# A nanobody against a Bacteroidota sorting domain

A lysine, with its long hydrocarbon stem and charged tip, sits on a strand between a methionine and a histidine. This stretch belongs to our target, a secretion system C-terminal sorting domain-containing protein from Bacteroidota. All structures and binding effects here are computed predictions, with no experimental measurement behind them.

Target sequence: MVRISIFDLENDLLEQGLSSDHSDNSMLEIYPNPTSSSIRIKNLFSTFEQSAFILYDMTGRVVMKHQIPNGIFTFELDLGMLANGVYQLQIRTANTLQTRKIILEH

Starting nanobody: DVQLVESGGGLVQAGGSLGLSCAASGTIGRNLAMGWYRQAPGKQREMVATSFSAGGTLYADSAKGRFTISRDNAKNTVYLQMNSLKPEDTAVYYCNYVELVSPDDDNNYWGQGTQVTVSS

The predicted pose of the binder on its target:
């Protein structure tokens, strides 16, 4: 039973469940990745609303965290001050939680 | 505890410019961000601009192209340069300091606010 609510509600507690078996909730584009400095996060079909991001380094340490302004489609994060490596970017909305691997090489 | 001291508010004519500053003092933990929020009468407080300690910025759409946030980490101070001001920018502007407590928890400190009034 797959319905619109399954994409949002089942995954409130678990990040990996957020991707609900290949739903089109993959509405975020993050580029460039790999990046040498900045990434752009774009919500393809809607504005960000009641949303936040957290960036973790590979040891699980939080390196950035903030609310995303309501009503925008895109924002940019400058990662140029961070060490080269792999980071996890978590984007939380009211109904979804998505995690993406970011590769920083400069 | 973090104490925030804001300055720079005031009255300015439309099209004018105003600079705000906010210095943080006291027991300084790990800062994630410093920024500016504003609240106009009858509206919810909204983010205007944020500067991350790790680098980078975020701007509200209403601020892009007109406002510039900057910081001096050595002084634990954040600045907001506001250009091309409009009457709709009239609000109380609040400094925000975000301190990381744990991966799932952070403290938010707020200044007392400074009034910005833009006359037509």
């Amino acid at each position: 039973m797959v319905r619109i609510s399954i994409f949002d509600l089942e995954n409130d507690l678990l990040e990996q469940g957020l991707s609900s078996d290949h739903s089109d909730n993959s509405m975020l584009e993050i580029y460039p990745n790999p990046t040498s400095s900045s990434i752009r996060i774009k919500n393809l079909f809607s504005t960000f609303e009641q949303s936040a991001f957290i960036l973790y380094d590979m040891t699980g340490r939080v390196v950035m965290k903030h609310q995303i302004p309501n009503g925008i489609f895109t924002f940019e994060l400058d990662l140029g001050m961070l060490a080269n490596g792999v980071y996890q970017l978590q984007i939380r909305t009211a109904n979804t939680l998505q995690t993406r691997k970011i590769i920083l090489e400069h | 505890d973090v104490q925030l001291v804001e300055s720079g508010g005031g009255l300015v004519q439309a099209g004018g410019s105003l600079g705000l500053s906010c210095a943080a003092s006291g027991t300084i933990g790990r800062n994630l961000a410093m920024g500016w929020y504003r609240q106009a009468p009858g509206k919810q407080r909204e983010m205007v601009a944020t500067s991350f300690s790790a680098g980078g910025t975020l701007y509200a759409d209403s601020a892009k192209g007109r406002f510039t946030i900057s910081r001096d980490n050595a002084k634990n101070t954040v600045y907001l340069q506001m250009n091309s001001l409009k009457p709709e920018d009239t609000a109380v502007y609040y400094c925000n300091y975000v301190e990381l407590v744990s991966p799932d928890d952070d403290n938010n400190y707020w200044g007392q606010g400074t009034q910005v009034t833009v006359s037509s």

Numbering runs sequentially along each chain and follows no antibody scheme. That lysine is target K65, flanked by M64 and H66. Mutations are always in the binder, and each trial is made on, and compared with, the best design so far, called the template.

## CDR2 along the target strand

Trial 1 is T50Q, at a CDR2 threonine that packs on target H66 and hydrogen-bonds to it. Owing to this mutation, the complex is predicted to strengthen greatly, and the variant becomes the template.

Q50 keeps the packing but loses the hydrogen bond. Binder F52 leaves target H66 and gains K65, L32 gains target V63, P103 gains target Y56, and M47 releases target P69. The longer side chain may let the whole binder settle more favorably.

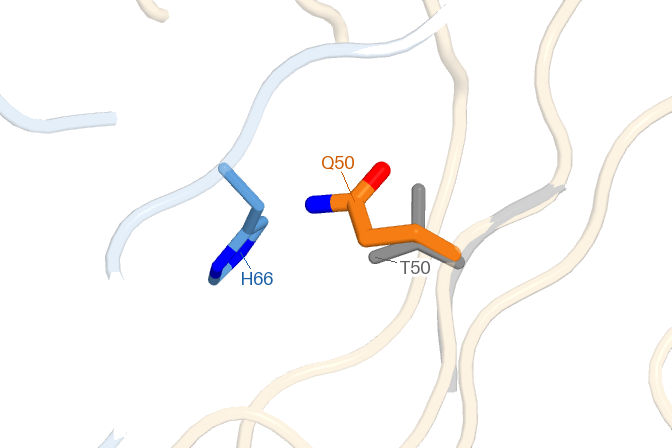
T50Q beside target H66, with the old binder overlaid on the new pose; close-ups show old side chains gray, new ones orange and target residues blue. These views use one predicted model apiece and draw its polar contacts as dashes; the text goes by what most predictions agree on, which may be fewer bonds.

Trial 2 is F52Y+T57I. Binder F52 packs on target M64 and K65, while T57 makes a backbone-to-backbone hydrogen bond with target D78. The variant behaves as an improved binder in the prediction, and both mutations carry forward.

Y52 keeps the packing and adds a hydrogen bond to the K65 backbone. I57 keeps its bond and now also packs on D78, while binder R30 loses a bond to the backbone of target V62. Either added contact could account for the gain.

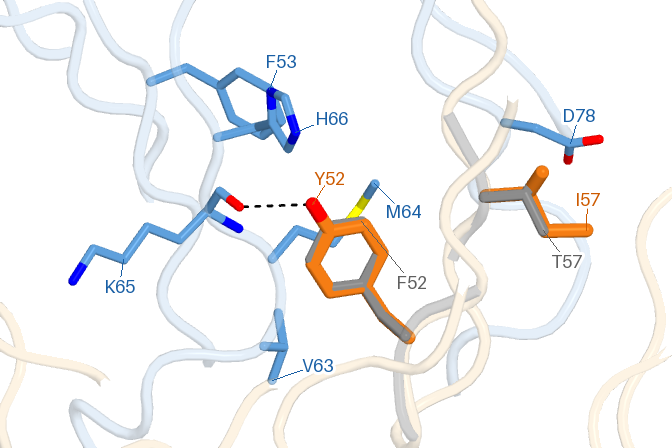
F52Y+T57I near target M64, K65 and D78.

## The surrounding loops

Trial 3 is N108Q, at a CDR3 residue with no steady target contact. It doesn't change predicted binding appreciably, so the template stays. Q108 makes no steady contact either, so its extra methylene presumably goes unused.

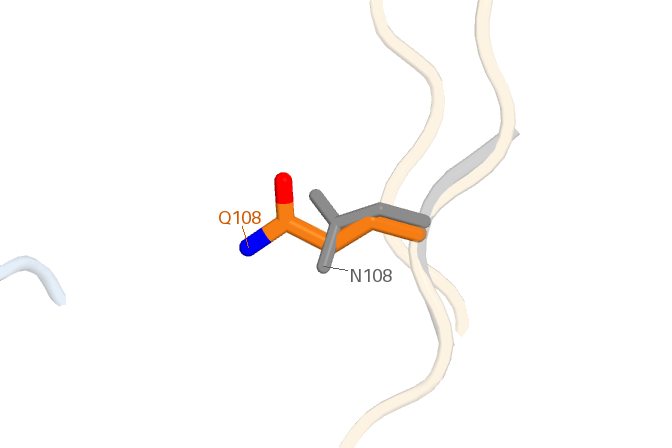
N108Q, with no target residue close enough to draw.

Trial 4 is L32S+G56Y+D106G. Binder L32 packs on target V62, V63 and K65; G56 grazes target M64, D78 and L82; and D106 forms a salt bridge with K65. For predicted binding, the combination is very harmful and is dropped.

No reliable pose emerges. Lost packing, a lost charge or a bulky ring in place of glycine could each be responsible.

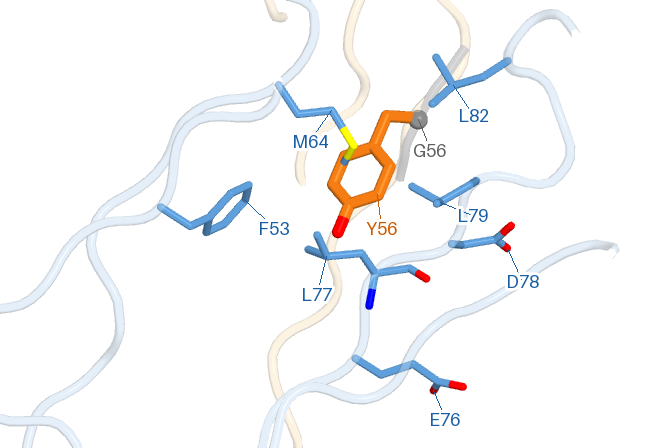
G56Y overlaid on the template's pose, near target M64, D78 and L82.

Trial 5 is L32N+G55E, changing the same leucine and a glycine that brushes target D78, M81 and L82. The binder bearing both is predicted to engage the target far less tightly than the template, which stays.

Its placement is uncertain. Asparagine gives up the leucine's hydrophobic surface, and glutamate could bring bulk and a like charge near D78.

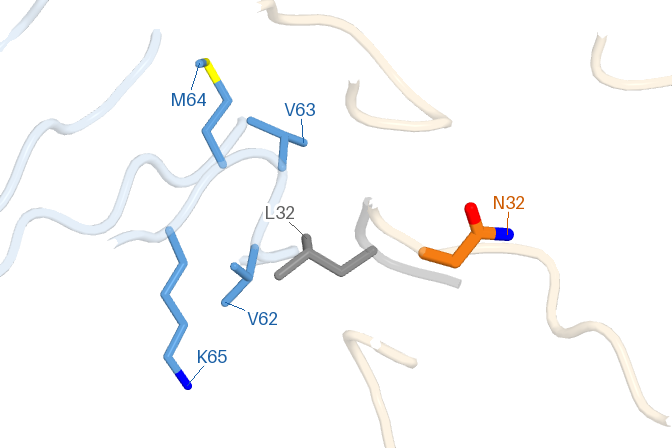
L32N overlaid on the template's pose, beside target V62 through K65.

Trial 6 is L32N+Q50V+P103A. Besides the leucine, this changes Q50, which packs on target H66, and P103, which packs on target V62 and bonds to K65 through its own backbone. Owing to these mutations, the modelled complex strengthens, and all three enter the template.

N32 has no steady contact, V50 only grazes H66, and A103 keeps just the backbone bond. Their neighbors seem to compensate: binder N31 now packs on target R61 and bonds to the V62 backbone, and L100 packs on K65. No single mutation can claim the gain. L32N is evidently tolerable here, which casts suspicion on G55E in trial 5.

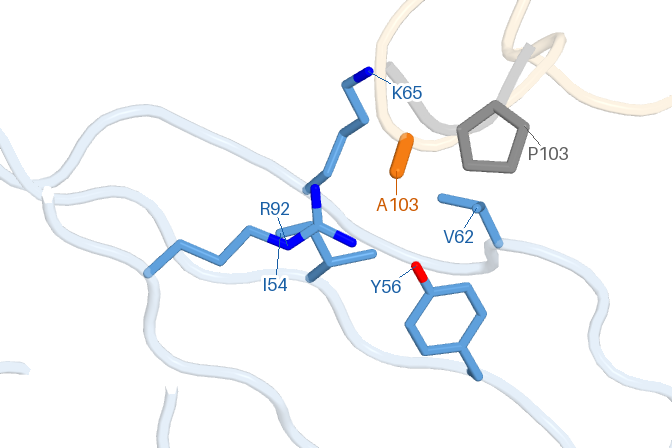
P103A near target Y56, V62 and K65.

## Side chains on the R61 to K65 stretch

Trial 7 is Y52H, replacing the tyrosine that packs on target M64 and K65 and bonds to the K65 backbone. The variant behaves as a badly compromised binder in the prediction and is discarded.

H52 keeps only M64, the pose shifts, and binder N31 comes off target R61. The smaller, more polar ring probably cannot cover both target residues or reach the backbone.

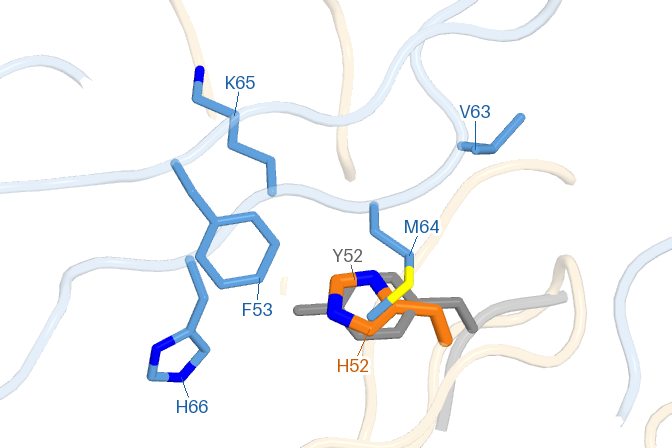
Y52H beside target M64, K65 and H66.

Trial 8 is L100V, shortening a CDR3 side chain that packs on target K65. It hurts predicted binding severely, so leucine stays.

V100 packs on target V62 instead. Elsewhere, binder Y37 loses its hydrogen bond to target H66, and I57 stops packing on D78. Leucine's reach to the lysine may help seat the whole interface.

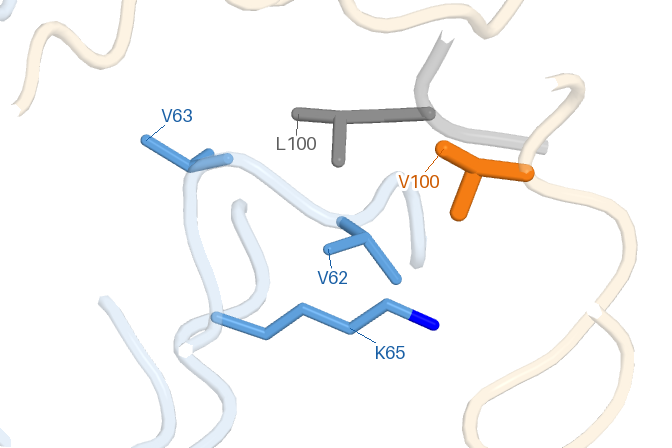
L100V near target V62, V63 and K65.

Trial 9 is R30W, at a CDR1 arginine that now has no steady contact. For predicted binding, it is inconsequential and is not kept. W30 does pack on target R61, as aromatic rings often do on arginine, but this contact apparently adds little.

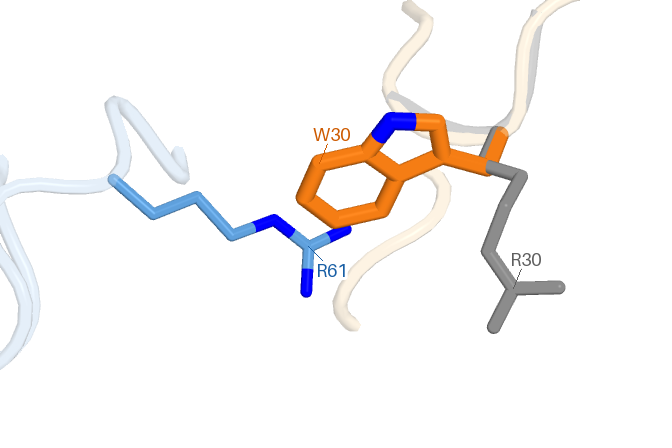
R30W beside target R61, with the old binder overlaid on the new pose.

Trial 10 is L58A+D104N+D106H. Binder L58 packs on target F53 and H66, while D104 and D106 form salt bridges with target R92 and K65, respectively. The binder bearing these mutations is expected to engage far less tightly than the template and is set aside.

It has no dependable pose. Hydrophobic bulk and negative charges disappear together, so their costs cannot be separated here.

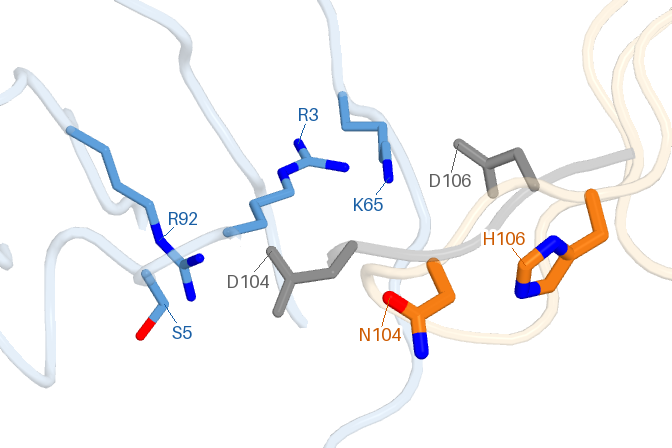
D104N and D106H overlaid on the template's pose, near target K65 and R92.

## The CDR2 turn and its flanks

Trial 11 is Y52G+I57Y, changing the tyrosine on target M64 and K65 and the isoleucine that packs and bonds at target D78. Owing to this pair, the complex is predicted to weaken sharply, and the template stands.

The binder cannot be placed with confidence. Given trial 7, removing the ring at 52 is the likelier cause, although I57Y is not tested alone.

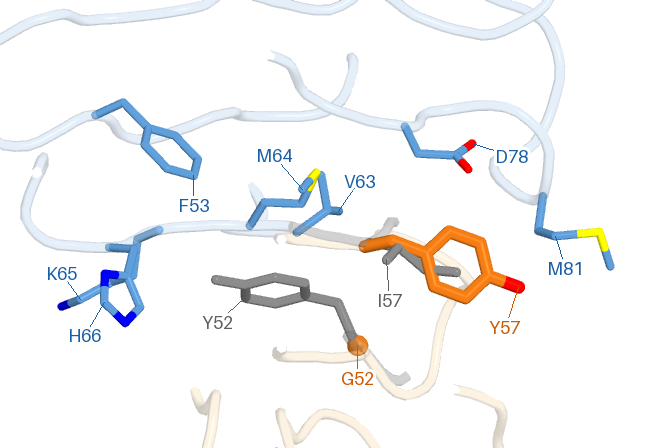
Y52G+I57Y overlaid on the template's pose, near target M64, K65 and D78.

Trial 12 is Y52N+A54K, changing that tyrosine and an alanine that packs on target V63. The variant behaves as a much poorer binder computationally and is dropped.

No trustworthy pose results. Asparagine lacks the ring's broad surface, and lysine may be too long for the alanine's place.

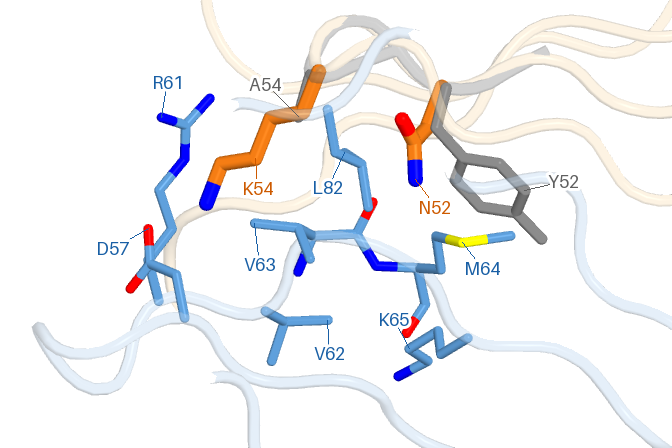
Y52N+A54K overlaid on the template's pose, near target R61, V63, M64 and K65.

Trial 13 is V50H+A54Y+G55Y. Binder V50 lightly touches target H66, A54 rests on V63, and G55 skims D78, M81 and L82. The combination hurts predicted binding greatly and is not kept.

The binding arrangement is unresolved. Rings in place of small side chains may crowd the turn against the target.

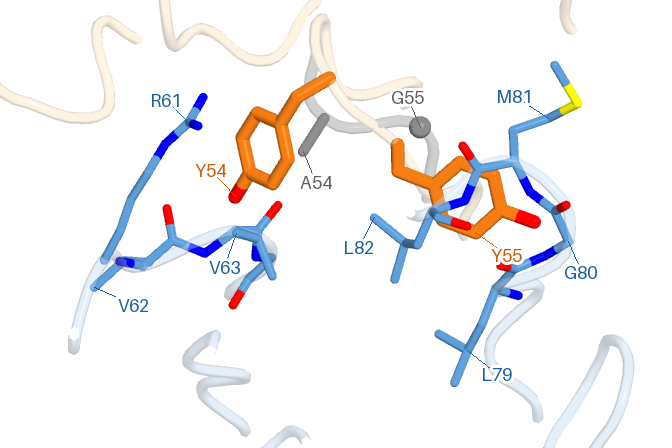
A54Y and G55Y overlaid on the template's pose, near target V63, M81 and L82.

Trial 14 is I57F, at the isoleucine that packs on target D78 and pairs with its backbone. For predicted binding, it makes little difference, so isoleucine stays.

F57 preserves both interactions and also reaches target M81. There seems to be room for a ring here, though no evident reward.

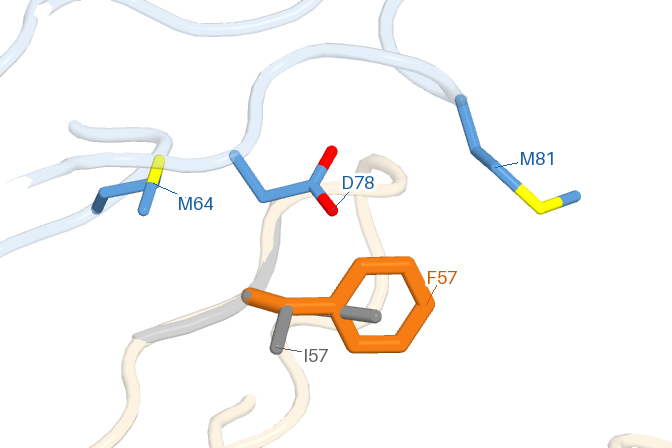
I57F near target M64, D78 and M81.

Trial 15 is A54I+G56L+D104Y. Binder A54 packs on target V63, G56 brushes M64, D78 and L82, and D104 pairs with R92. The binder bearing all three is predicted to engage far less tightly, leaving the template unchanged.

Its pose is unreliable. Crowding at the turn is again plausible, but the tyrosine at 104 could contribute.

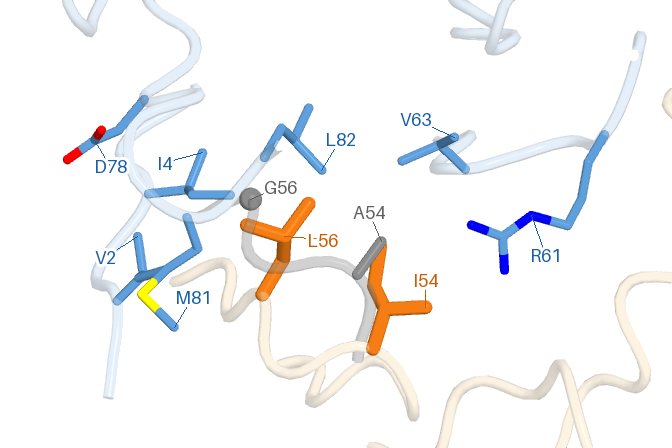
A54I and G56L overlaid on the template's pose, near target V63, D78 and L82.

## Contacts with R92 and K65

Trial 16 is D104N alone, at the aspartate that forms a salt bridge with target R92. With this mutation, the modelled complex stays about as strong as before, and the template is retained.

N104 loses the bridge and only grazes target K65. The bridge thus looks dispensable, pointing to L58A, D106H or combined effects in trial 10.

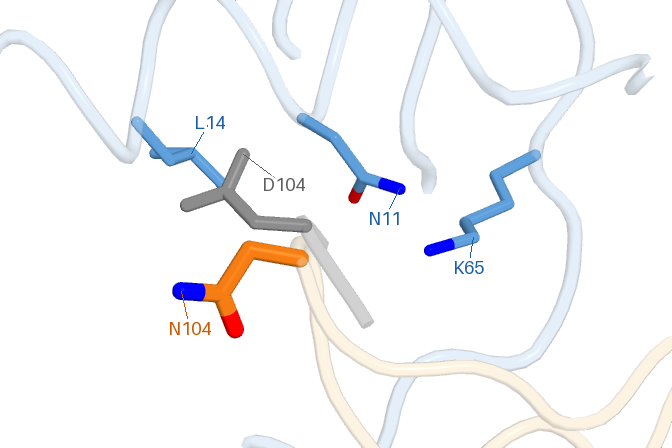
D104N near target N11, L14 and K65, with the old binder overlaid on the new pose.

Trial 17 is Y52L, again at the tyrosine on target M64 and K65. The variant behaves as a severely compromised binder in the prediction and is discarded.

No credible pose is found. Hydrophobicity alone seems insufficient: leucine has neither the flat ring shared by phenylalanine and tyrosine nor the tyrosine's hydroxyl.

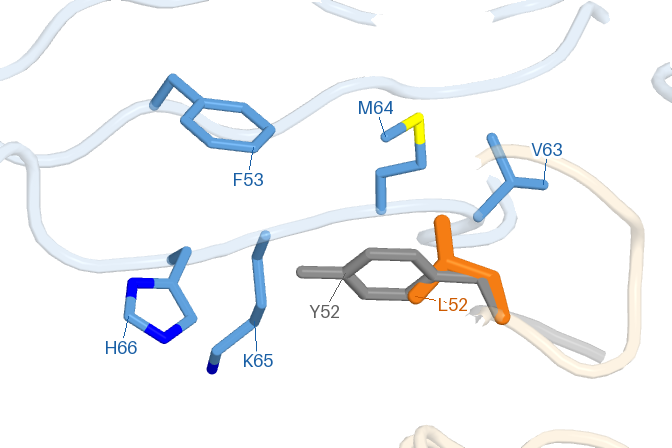
Y52L overlaid on the template's pose, beside target M64, K65 and H66.

Trial 18 is S53F+D104E. Binder S53 has no steady contact, and D104 pairs with target R92. The pair leaves predicted binding essentially unchanged and is not adopted.

The new phenylalanine finds no steady partner, while E104 keeps the salt bridge, so the interface chemistry is much the same.

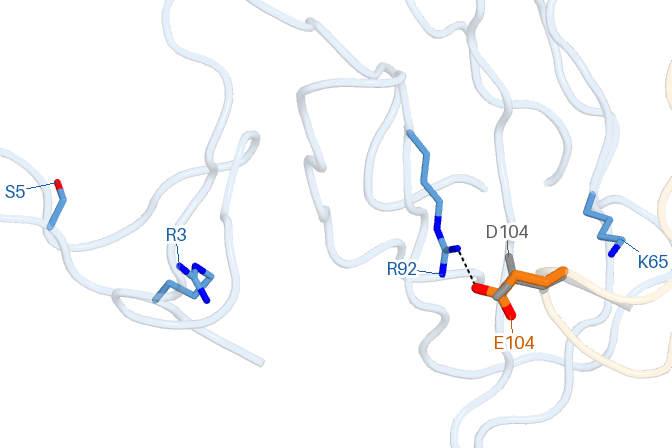
D104E near target K65 and R92.

## What the target wants

The best design is the template from trial 6, carrying L32N+T50V+F52Y+T57I+P103A relative to the start. It is predicted to bind far better than the starting nanobody, with a confidently modelled interface.

Best design: DVQLVESGGGLVQAGGSLGLSCAASGTIGRNNAMGWYRQAPGKQREMVAVSYSAGGILYADSAKGRFTISRDNAKNTVYLQMNSLKPEDTAVYYCNYVELVSADDDNNYWGQGTQVTVSS

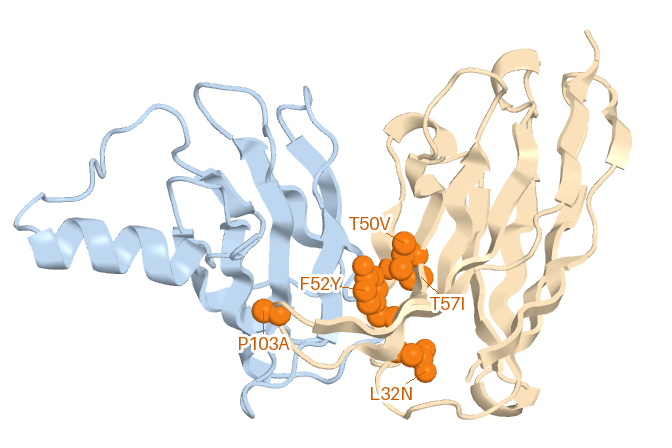
The whole final complex, with the target pale blue, the binder pale orange and side chains that differ from the start as orange spheres.

The predictions favor a binder built around target M64 and K65. Binder position 52 needs a large aromatic ring, with tyrosine also bonding to the K65 backbone, and position 100 favors leucine over valine. Single replacements at these positions give the clearest evidence. The backbones of binder S102 and A103 also bond to K65, and D106 supplies an opposite charge.

Around this center, binder N31 meets target R61 and V62, L58 covers target F53 and H66, and framework Y37 and M47 also contact H66. Binder K64 pairs with target E76. None of these is tested alone. Position 57 accepts isoleucine or phenylalanine while its backbone pairs with target D78.

The predictions also favor keeping binder A54, G55 and G56 small, although every enlargement there comes with other mutations. The changes tried at binder 30, 53 and 108 offer little, and the salt bridge from 104 to target R92 appears optional. Above all, avoid shrinking the side chains at 52 and 100 that pack against K65.